User: Here are the two chains I'd like to work through.
Target, the transposase IS200-like domain-containing protein from Candidatus Shapirobacteria: MVLRERKLNRWNNWDYSGVGWYFVTIGAREKGNILGNITVGCRHACTVQVKLNRMGEIVDECWKEIPNHFKNVELDEYIVMPDHVHGIIVVGNRHVENVVGNRHACSVRVWGNDACFVRRNVQLLPTIIGSFKSASSKMIHWTGRNEFEWHKSYHDRIIRNEKELENVRRYIKNNPMNWGK
Starting binder, a 69-residue minibinder: MDWVDKVKDPDLREELKELVKEIEELNKKGEDKSFLEMVFLKNLEIFSESEEEYKEIKKEFEEFLKRIQ

Predicted complex (target, then binder):
Amino acid sequence: MVLRERKLNRWNNWDYSGVGWYFVTIGAREKGNILGNITVGCRHACTVQVKLNRMGEIVDECWKEIPNHFKNVELDEYIVMPDHVHGIIVVGNRHVENVVGNRHACSVRVWGNDACFVRRNVQLLPTIIGSFKSASSKMIHWTGRNEFEWHKSYHDRIIRNEKELENVRRYIKNNPMNWGK
Amino acid sequence: MDWVDKVKDPDLREELKELVKEIEELNKKGEDKSFLEMVFLKNLEIFSESEEEYKEIKKEFEEFLKRIQ
């Protein structure tokens, strides 16, 4: 699977860049128990979980809403941690043809144009993350927590194959057990 | 930065090199490096080709962090 060698389609102005499965990390500017805290999830102390506070619940809701604001975007595993979010964002459904008169490698639907034949900078992930940060910050500030800010940048890495996807999913699921280490 | 060159996967290697450079820049400014440190370690844990590579590079990274203190 060749995920990092996408080139512009020979047809005029079509750009396939940005399609893929992305492991994203977004951190709060401040560290610590900002969005919630780690708790023991069972009476036998066998489960470690994140108990989200009001800000963390807002973040969780905003994350879940991402597919409602962006066409051809899906969510895989994610977790809201006390001072960061890890998640997998799927841009342009894996190997799905979804445009009229189109190519198998593109899952972006563009009104008024066939098969994404429009020249443009299709860097959807920065737009998705920017929208998420903006909405969550605004809602958090409405609760009176005006000091909350996200870290200026975020980190993403494309997931190249099923083995990496499995490893990322496992990392996300185990992340609460590693908090504070 | 020669210890990062030991990372076998070229994509991971380049990303980790970028992270080290960014960490050094934050260190020069006296700014918080903890986010990028977390990113470095998580990418290394997830995307290393072996447990031995992860452990070796993690040790080198921790020594690097001590040196720039």
Where on the target does this binder sit, and what holds it there?

Model: The site combines strands, a helix and nearby loops of the target. The strands supply F23, T25, I26, G27, H84, H86, H155 and R157; the helix supplies E164, N167, V168 and Y171; the loops add H151, S153, Y154 and R160, among others. So there is a greasy, aromatic area next to a patch rich in arginine and histidine.

The binder meets it mainly with two helices. Near the arginines, binder D9, D11 and E15 form salt bridges: D9 and D11 with R160, E15 with R157. D9 also lies close to the target's E164, a like charge. From helix 3, F35 reaches T25, G27, H151 and Y154, V39 rests on H155, and I46 and F47 cover F23 and the target helix. K42 lies across F23, T25, H86 and Y171.

All of this, the structures as well as the outcomes we'll discuss, comes from computer models, and nothing has been checked at the bench.

User: Take E15D/E62L on the starting design. Is its effect on binding an increase, a decrease or no change?

Model: Increased, by prediction, so this variant becomes the template. Position 15, in helix 2, keeps its hydrogen bond to H155 and its salt bridge with R157, and D15 now also lies against R157. Position 62, in helix 4, has no steady target contact before or after. Elsewhere, K42 loses F23, T25 and H86, while V39 gains T25. The shorter acid may suit R157 well, but the two replacements came together, so neither can claim the gain.

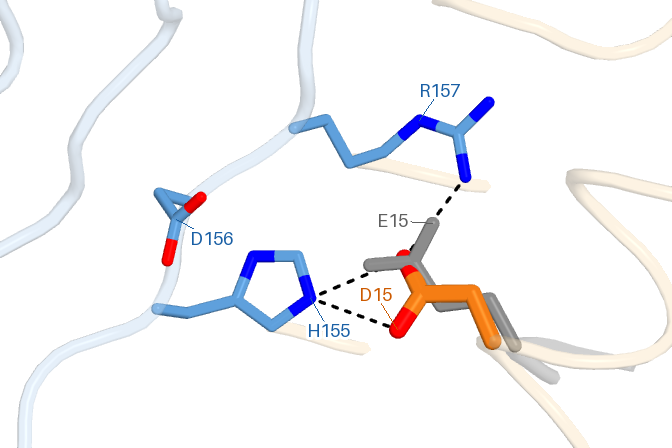
Binder E15D beside target H155, D156 and R157, with the old side chain in gray, the new one in orange and the target's residues in blue. Each close-up shows one of several predicted models, with close polar atoms joined by dashes; the text follows the consensus of the predictions, so the two can differ.

User: Next, L36Y in helix 3. Does it affect how the binder binds the target?

Model: It seems to: binding is predicted to improve, and Y36 joins the template. L36 has no steady contact with the target. Y36 lies against H151 and forms a hydrogen bond to S153, extending the interface towards that loop. The one contact lost is between binder L19 and H155. The likely reason is that tyrosine brings both an aromatic ring and a polar hydroxyl to a place where leucine was idle.

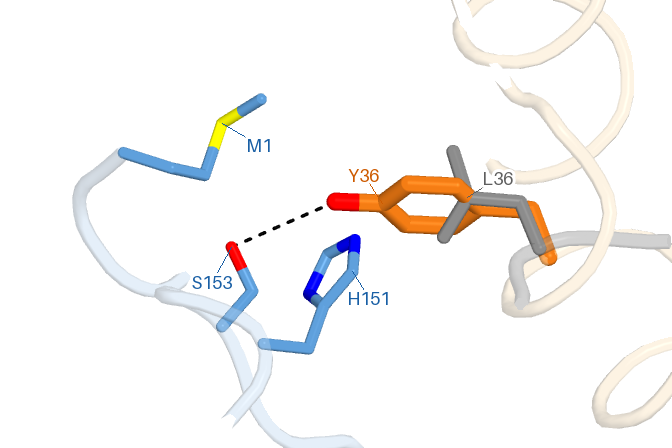
Binder L36Y with target M1, H151 and S153.

User: With V39S, does the binder attach to the target better than before?

Model: No, it is predicted to attach less well, so V39 stays. In the template, V39 sits in helix 3 against T25 and H155. S39 keeps H155 but loses T25. Its neighbors rearrange: F35 picks up H155 and K42 regains F23 and T25, while L12 loses R157 and M38 loses T25. Serine is smaller and more polar than valine, which probably leaves this spot less well filled.

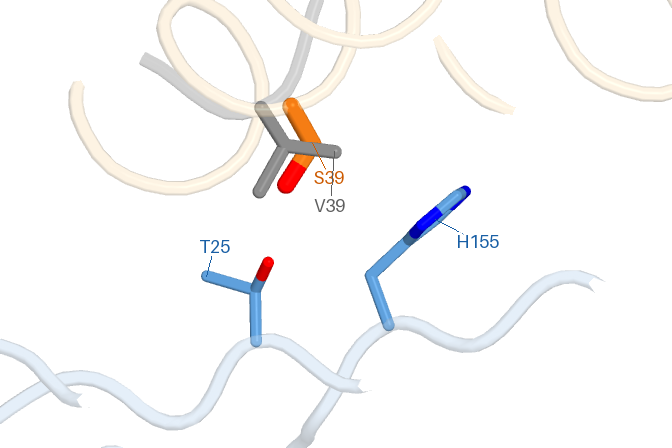
Binder V39S with target T25 and H155.

User: How does E14K look for binding? It swaps a negative charge for a positive one.

Model: Unremarkable, with predicted binding about unchanged, and the template keeps E14. This helix 2 residue has no steady contact with the target, and neither does K14. With no partner on either side of the swap, the reversed charge probably has little to act on.

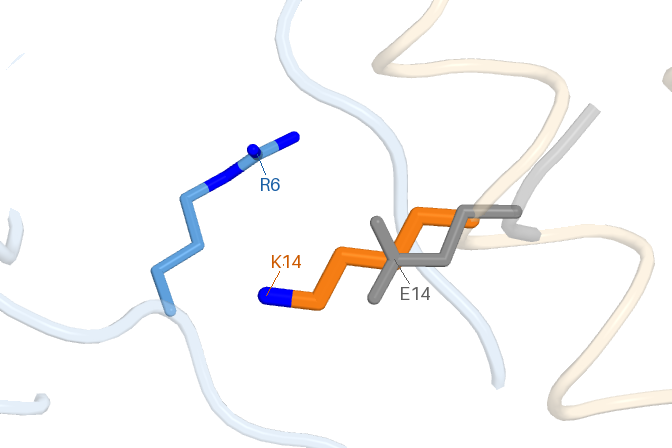
Binder E14K with target R6.

User: F35W exchanges one aromatic for a larger one. Increased, decreased or unchanged?

Model: Decreased, according to the prediction, and F35 is retained. In the template, F35 touches T25, I26, G27, H151 and Y154 from helix 3. W35 holds on to G27, H151 and Y154 but gives up T25 and I26, and V39 loses T25 too. Tryptophan's extra bulk probably fits this pocket less well than phenylalanine.

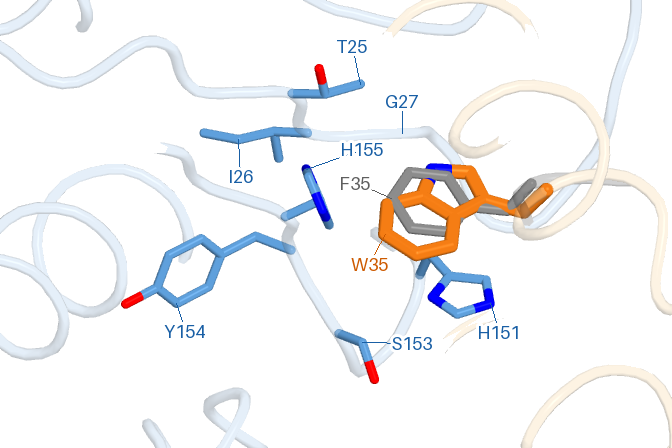
Binder F35W with target T25, I26, G27, H151, S153, Y154 and H155.

User: What about Y36H/N43Q, both in helix 3? Does the pair affect binding?

Model: It seems to: binding is predicted to weaken, and the template is unchanged. Y36 had lain against H151 and bonded to S153; H36 only brushes those two residues. At position 43, asparagine's contact with R157 gives way to a glutamine contact with H155. Losing the tyrosine's hydrogen bond may well matter, but the variant cannot separate that from the change at 43.

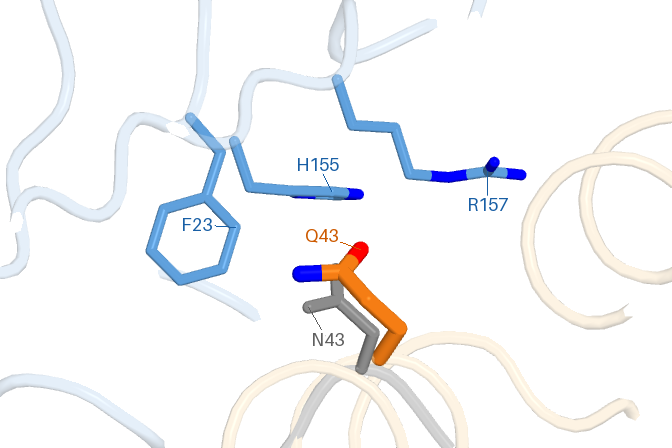
Binder N43Q, from the Y36H/N43Q variant, with target F23, H155 and R157.

User: Now D11W in helix 2. Does the binder attach better with it?

Model: No, the prediction is that it attaches much less well, so D11 remains. In the current template, D11 forms a salt bridge with R157. W11 loses it and lies against R160 instead. L12 and N43 also lose R157, while K42 gains F23 and T25, including a hydrogen bond to T25. A bulky, mostly greasy side chain is probably a poor substitute for an acid facing arginines.

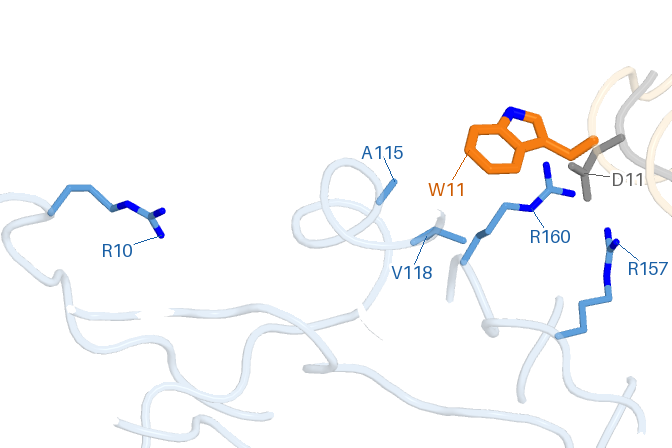
Binder D11W with target R10, A115, V118, R157 and R160.

User: And N43R? How does that look for binding?

Model: Poor: binding is predicted to deteriorate sharply, and the template keeps N43. On paper the contacts increase. N43 touches only R157, whereas R43 lies against F23 and H155 and forms hydrogen bonds to T25 and H155. The count of contacts is therefore misleading here. A likely cost is the added positive charge, placed in a neighborhood that already holds R157.

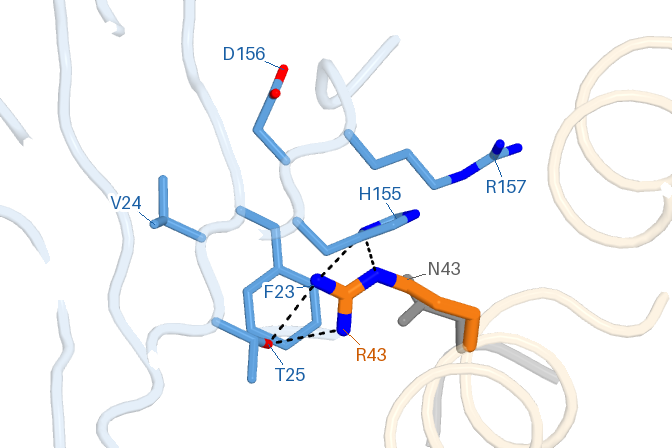
Binder N43R with target F23, V24, T25, H155, D156 and R157.

User: Back to position 35, with F35Q. Is the effect on binding an increase, a decrease or nothing?

Model: Decreased, and by a large margin in the prediction; F35 stays in the template. Of F35's contacts with T25, I26, G27, H151 and Y154, Q35 retains only H151. K42 gains F23 and a hydrogen bond to T25, but L12 loses R157. Glutamine is polar and has no ring, so it probably cannot replace phenylalanine in this pocket. Tryptophan, which at least keeps the aromatic character, suffers a smaller predicted loss.

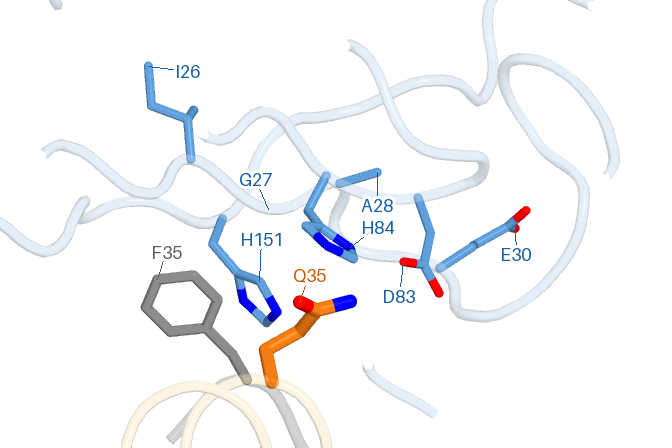
Binder F35Q with target I26, G27, A28, E30, D83, H84 and H151.

User: D9E/E14Q keeps the acid at 9 and neutralizes the one at 14. Does it affect binding?

Model: It seems to: the predicted binding weakens, so neither replacement is carried forward. D9, in a loop, pairs with R160 while sitting close to E164. E9 keeps the R160 salt bridge and adds one with R157. Position 14 has no steady contact in either form. N43 loses R157, but the contacts overall do not explain the weaker result, and the paired edits leave its source open.

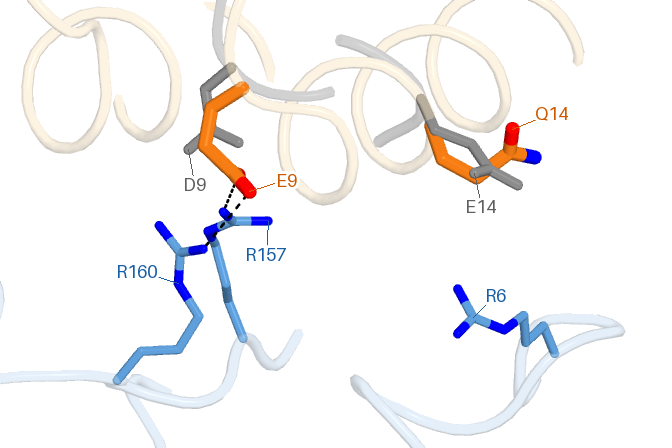
Binder D9E and E14Q with target R6, R157 and R160.

User: Would D15Q/I46L attach better than the template?

Model: No, it is predicted to attach far less well, and D15 and I46 both stay. In helix 2, D15 has a hydrogen bond to H155 and a salt bridge with R157; Q15 has only a hydrogen bond and packing to R157. In helix 3, L46 touches the same four residues as I46: F23, N167, V168 and Y171. The visible loss is thus at 15, where the charge disappears, but a subtler misfit at 46 cannot be excluded.

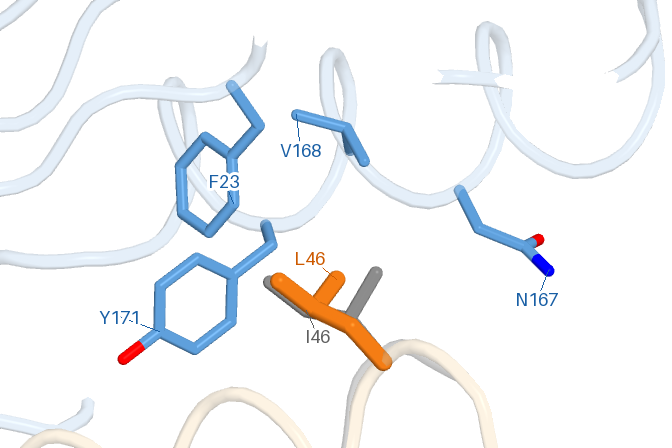
Binder I46L, from the D15Q/I46L variant, with target F23, N167, V168 and Y171.

User: How does K42S look? It trades a long charged side chain for a very short one.

Model: Promising: binding is predicted to improve, and S42 enters the template. K42, in helix 3, lies against H86 and Y171 and has a hydrogen bond to Y171. S42 keeps only the packing on Y171. M38 loses T25 and N43 loses its steady contact with R157, while the backbone of I46 gains a hydrogen bond to N167. Fewer side-chain contacts come with a better prediction, perhaps because a small, uncharged residue sits more easily beside Y171 than lysine does.

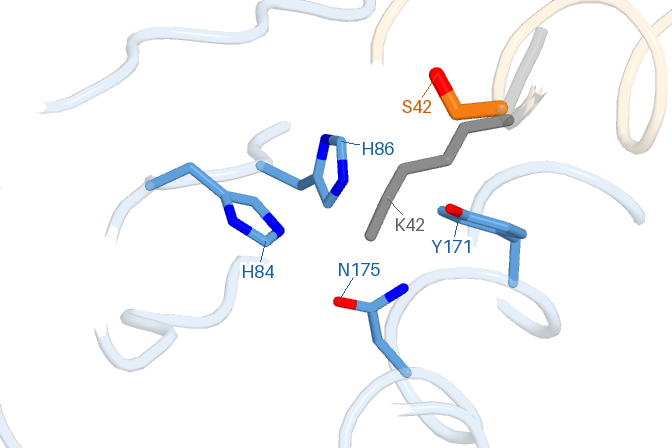
Binder K42S with target H84, H86, Y171 and N175.

User: On that new template, S42V/N43S: increased, decreased or unchanged?

Model: Unchanged, or close to it, in the prediction, so the template stands. V42 reaches F23 and H86 as well as Y171, which is more than S42 does. Position 43 makes only light contact either way, with asparagine grazing F23, H155 and R157 and serine grazing the latter two. The I46 backbone loses its hydrogen bond to N167. The gain and the loss may offset each other, though the pair doesn't show how much each replacement contributes.

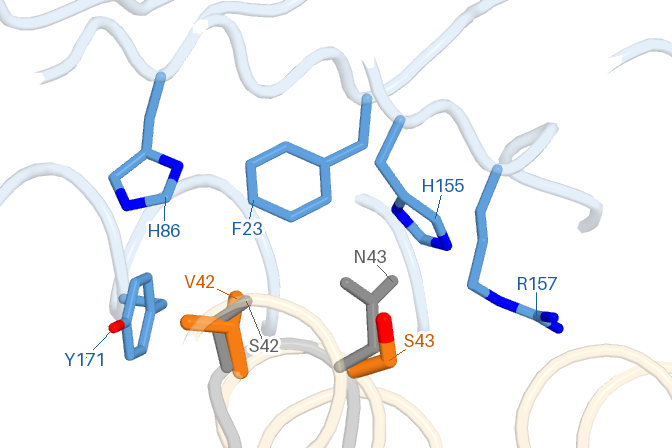
Binder S42V and N43S with target F23, H86, H155, R157 and Y171.

User: D11Q removes the charge at 11 but stays polar. Does it affect how the binder binds?

Model: It doesn't appear to: predicted binding is about the same, and D11 is kept. In this template D11 forms a salt bridge with R160, and Q11 replaces it with a hydrogen bond to the same arginine. A polar link to R160 may be enough at this position, which also fits the poor prediction for tryptophan there.

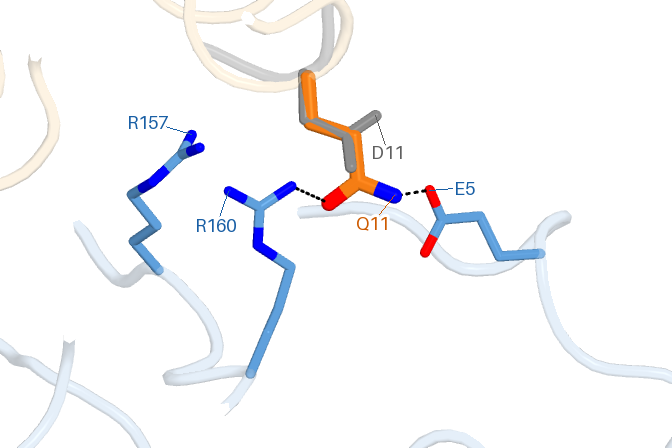
Binder D11Q with target E5, R157 and R160.

User: With I46E, does the binder attach better than before?

Model: No, it is predicted to attach far less well, and I46 remains. Isoleucine lies against F23, N167, V168 and Y171, and its backbone bonds to N167. E46 keeps packing only on V168 and Y171, and its side chain forms a hydrogen bond to the backbone of V168. That one new bond probably doesn't repay the cost of putting a negative charge among greasy and aromatic neighbors.

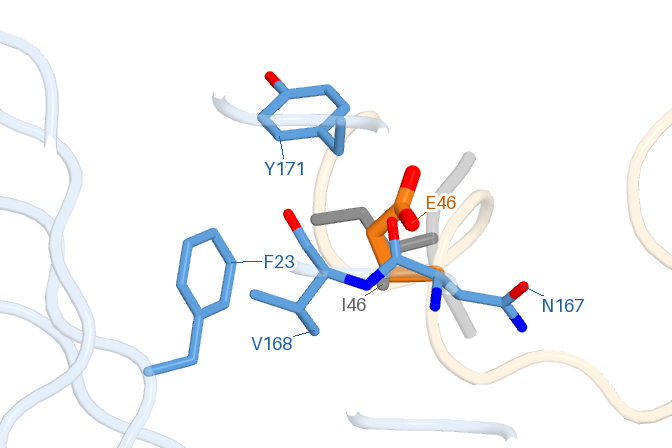
Binder I46E with target F23, N167, V168 and Y171.

User: V39F makes position 39 larger and aromatic. How does it look for binding?

Model: Poor; the prediction is weaker binding, and V39 stays. F39 keeps V39's contacts with T25 and H155 and adds Y154. Next to it, though, F35 loses T25, I26 and S153 and turns up against A28 and K31 instead. The larger ring probably crowds this part of the interface, disturbing F35.

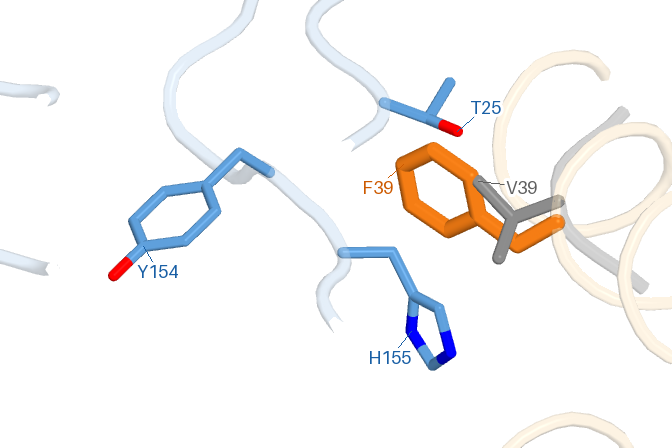
Binder V39F with target T25, Y154 and H155.

User: N43Y/F47V enlarges one helix 3 residue and shrinks another. What is the effect on binding?

Model: Unchanged, as far as the prediction can tell, and the template is kept. Y43 turns light contacts into firm ones with F23, H155 and R157, and its side chain hydrogen-bonds to H155 and to the backbone of D156. F47 had covered F23, R157, E164 and V168, whereas V47 just grazes R157, R160 and E164. D15 also loses its hydrogen bond to H155. What tyrosine adds may compensate for what valine gives up, but neither replacement is seen alone.

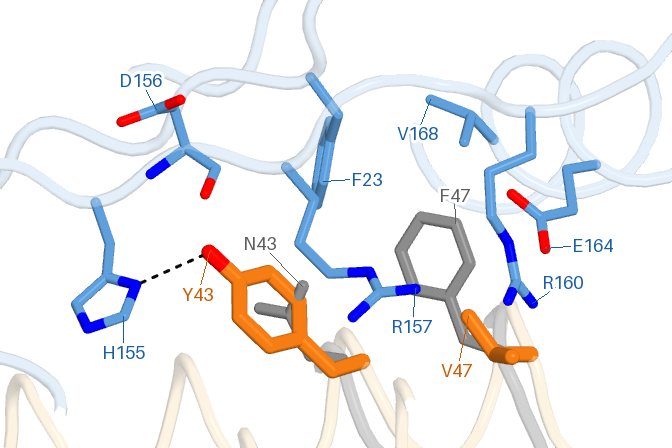
Binder N43Y and F47V with target F23, H155, D156, R157, R160, E164 and V168.

User: And F35W/F47G? Does that affect binding?

Model: It seems to: binding is predicted to weaken greatly, and both phenylalanines stay. W35 keeps G27, H151 and Y154 but loses T25, I26 and S153. G47, with no side chain to offer, makes no steady contact where F47 had four partners. The whole binder shifts on the target, and D9 loses its salt bridge with R160. Removing one large greasy side chain while misfitting another could plausibly loosen the binder's hold, though the two effects are not separated.

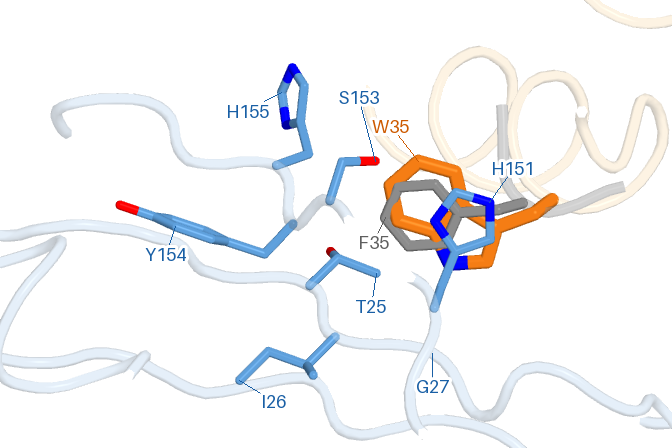
Binder F35W, from the F35W/F47G variant, with target T25, I26, G27, H151, S153, Y154 and H155.

User: Which design comes out best overall, and how does it compare with the start?

Model: The best is the template carrying E15D, E62L, L36Y and K42S, and it is predicted to bind far better than the starting design.
Best design: MDWVDKVKDPDLREDLKELVKEIEELNKKGEDKSFYEMVFLSNLEIFSESEEEYKEIKKEFLEFLKRIQ

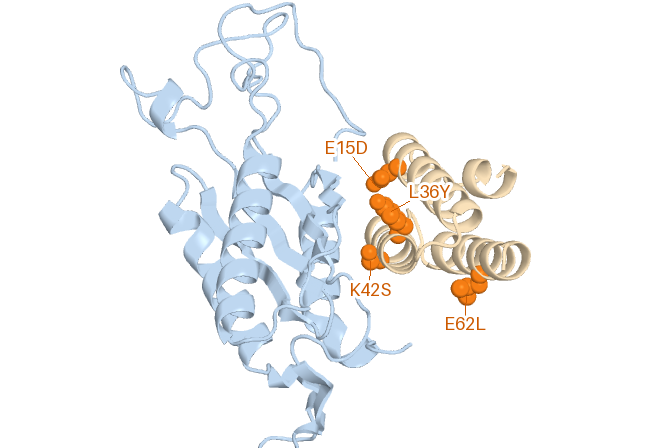
The whole complex, with the target in pale blue, the binder in pale orange, and the side chains that differ from the start (E15D, L36Y, K42S and E62L) as orange spheres.

User: So what does this target want from a binder?

Model: The predictions favor greasy side chains of the right size on helix 3. Position 35 wants phenylalanine, over T25, I26 and G27: tryptophan is predicted to be worse and glutamine much worse. Position 39 wants something like valine, since both serine and phenylalanine look weaker. Position 46 wants isoleucine against F23, V168 and Y171, and a charge there should be avoided; leucine was seen only alongside D15Q, so it remains an open question. Position 47 probably benefits from a sizeable greasy residue, but its replacements always came with others.

Facing R157 and R160, the predictions favor acidic or at least polar residues. Position 11 accepts aspartate or glutamine but not tryptophan. Aspartate at 15 appears in the best design, and its loss coincides with a large predicted drop, although a second edit was present each time. Aspartate at 9 is the safer choice over glutamate, with the same caution.

Tyrosine at 36 is favored for reaching H151 and S153. At 42, beside Y171, a small uncharged residue is preferred to lysine. Position 43 tolerates some variety, but arginine is best avoided so close to the target's own positive charge. Position 14 touches nothing and matters little on its own.

Above all, more contacts do not guarantee a better prediction: N43R adds them and fares far worse, while K42S gives some up and improves.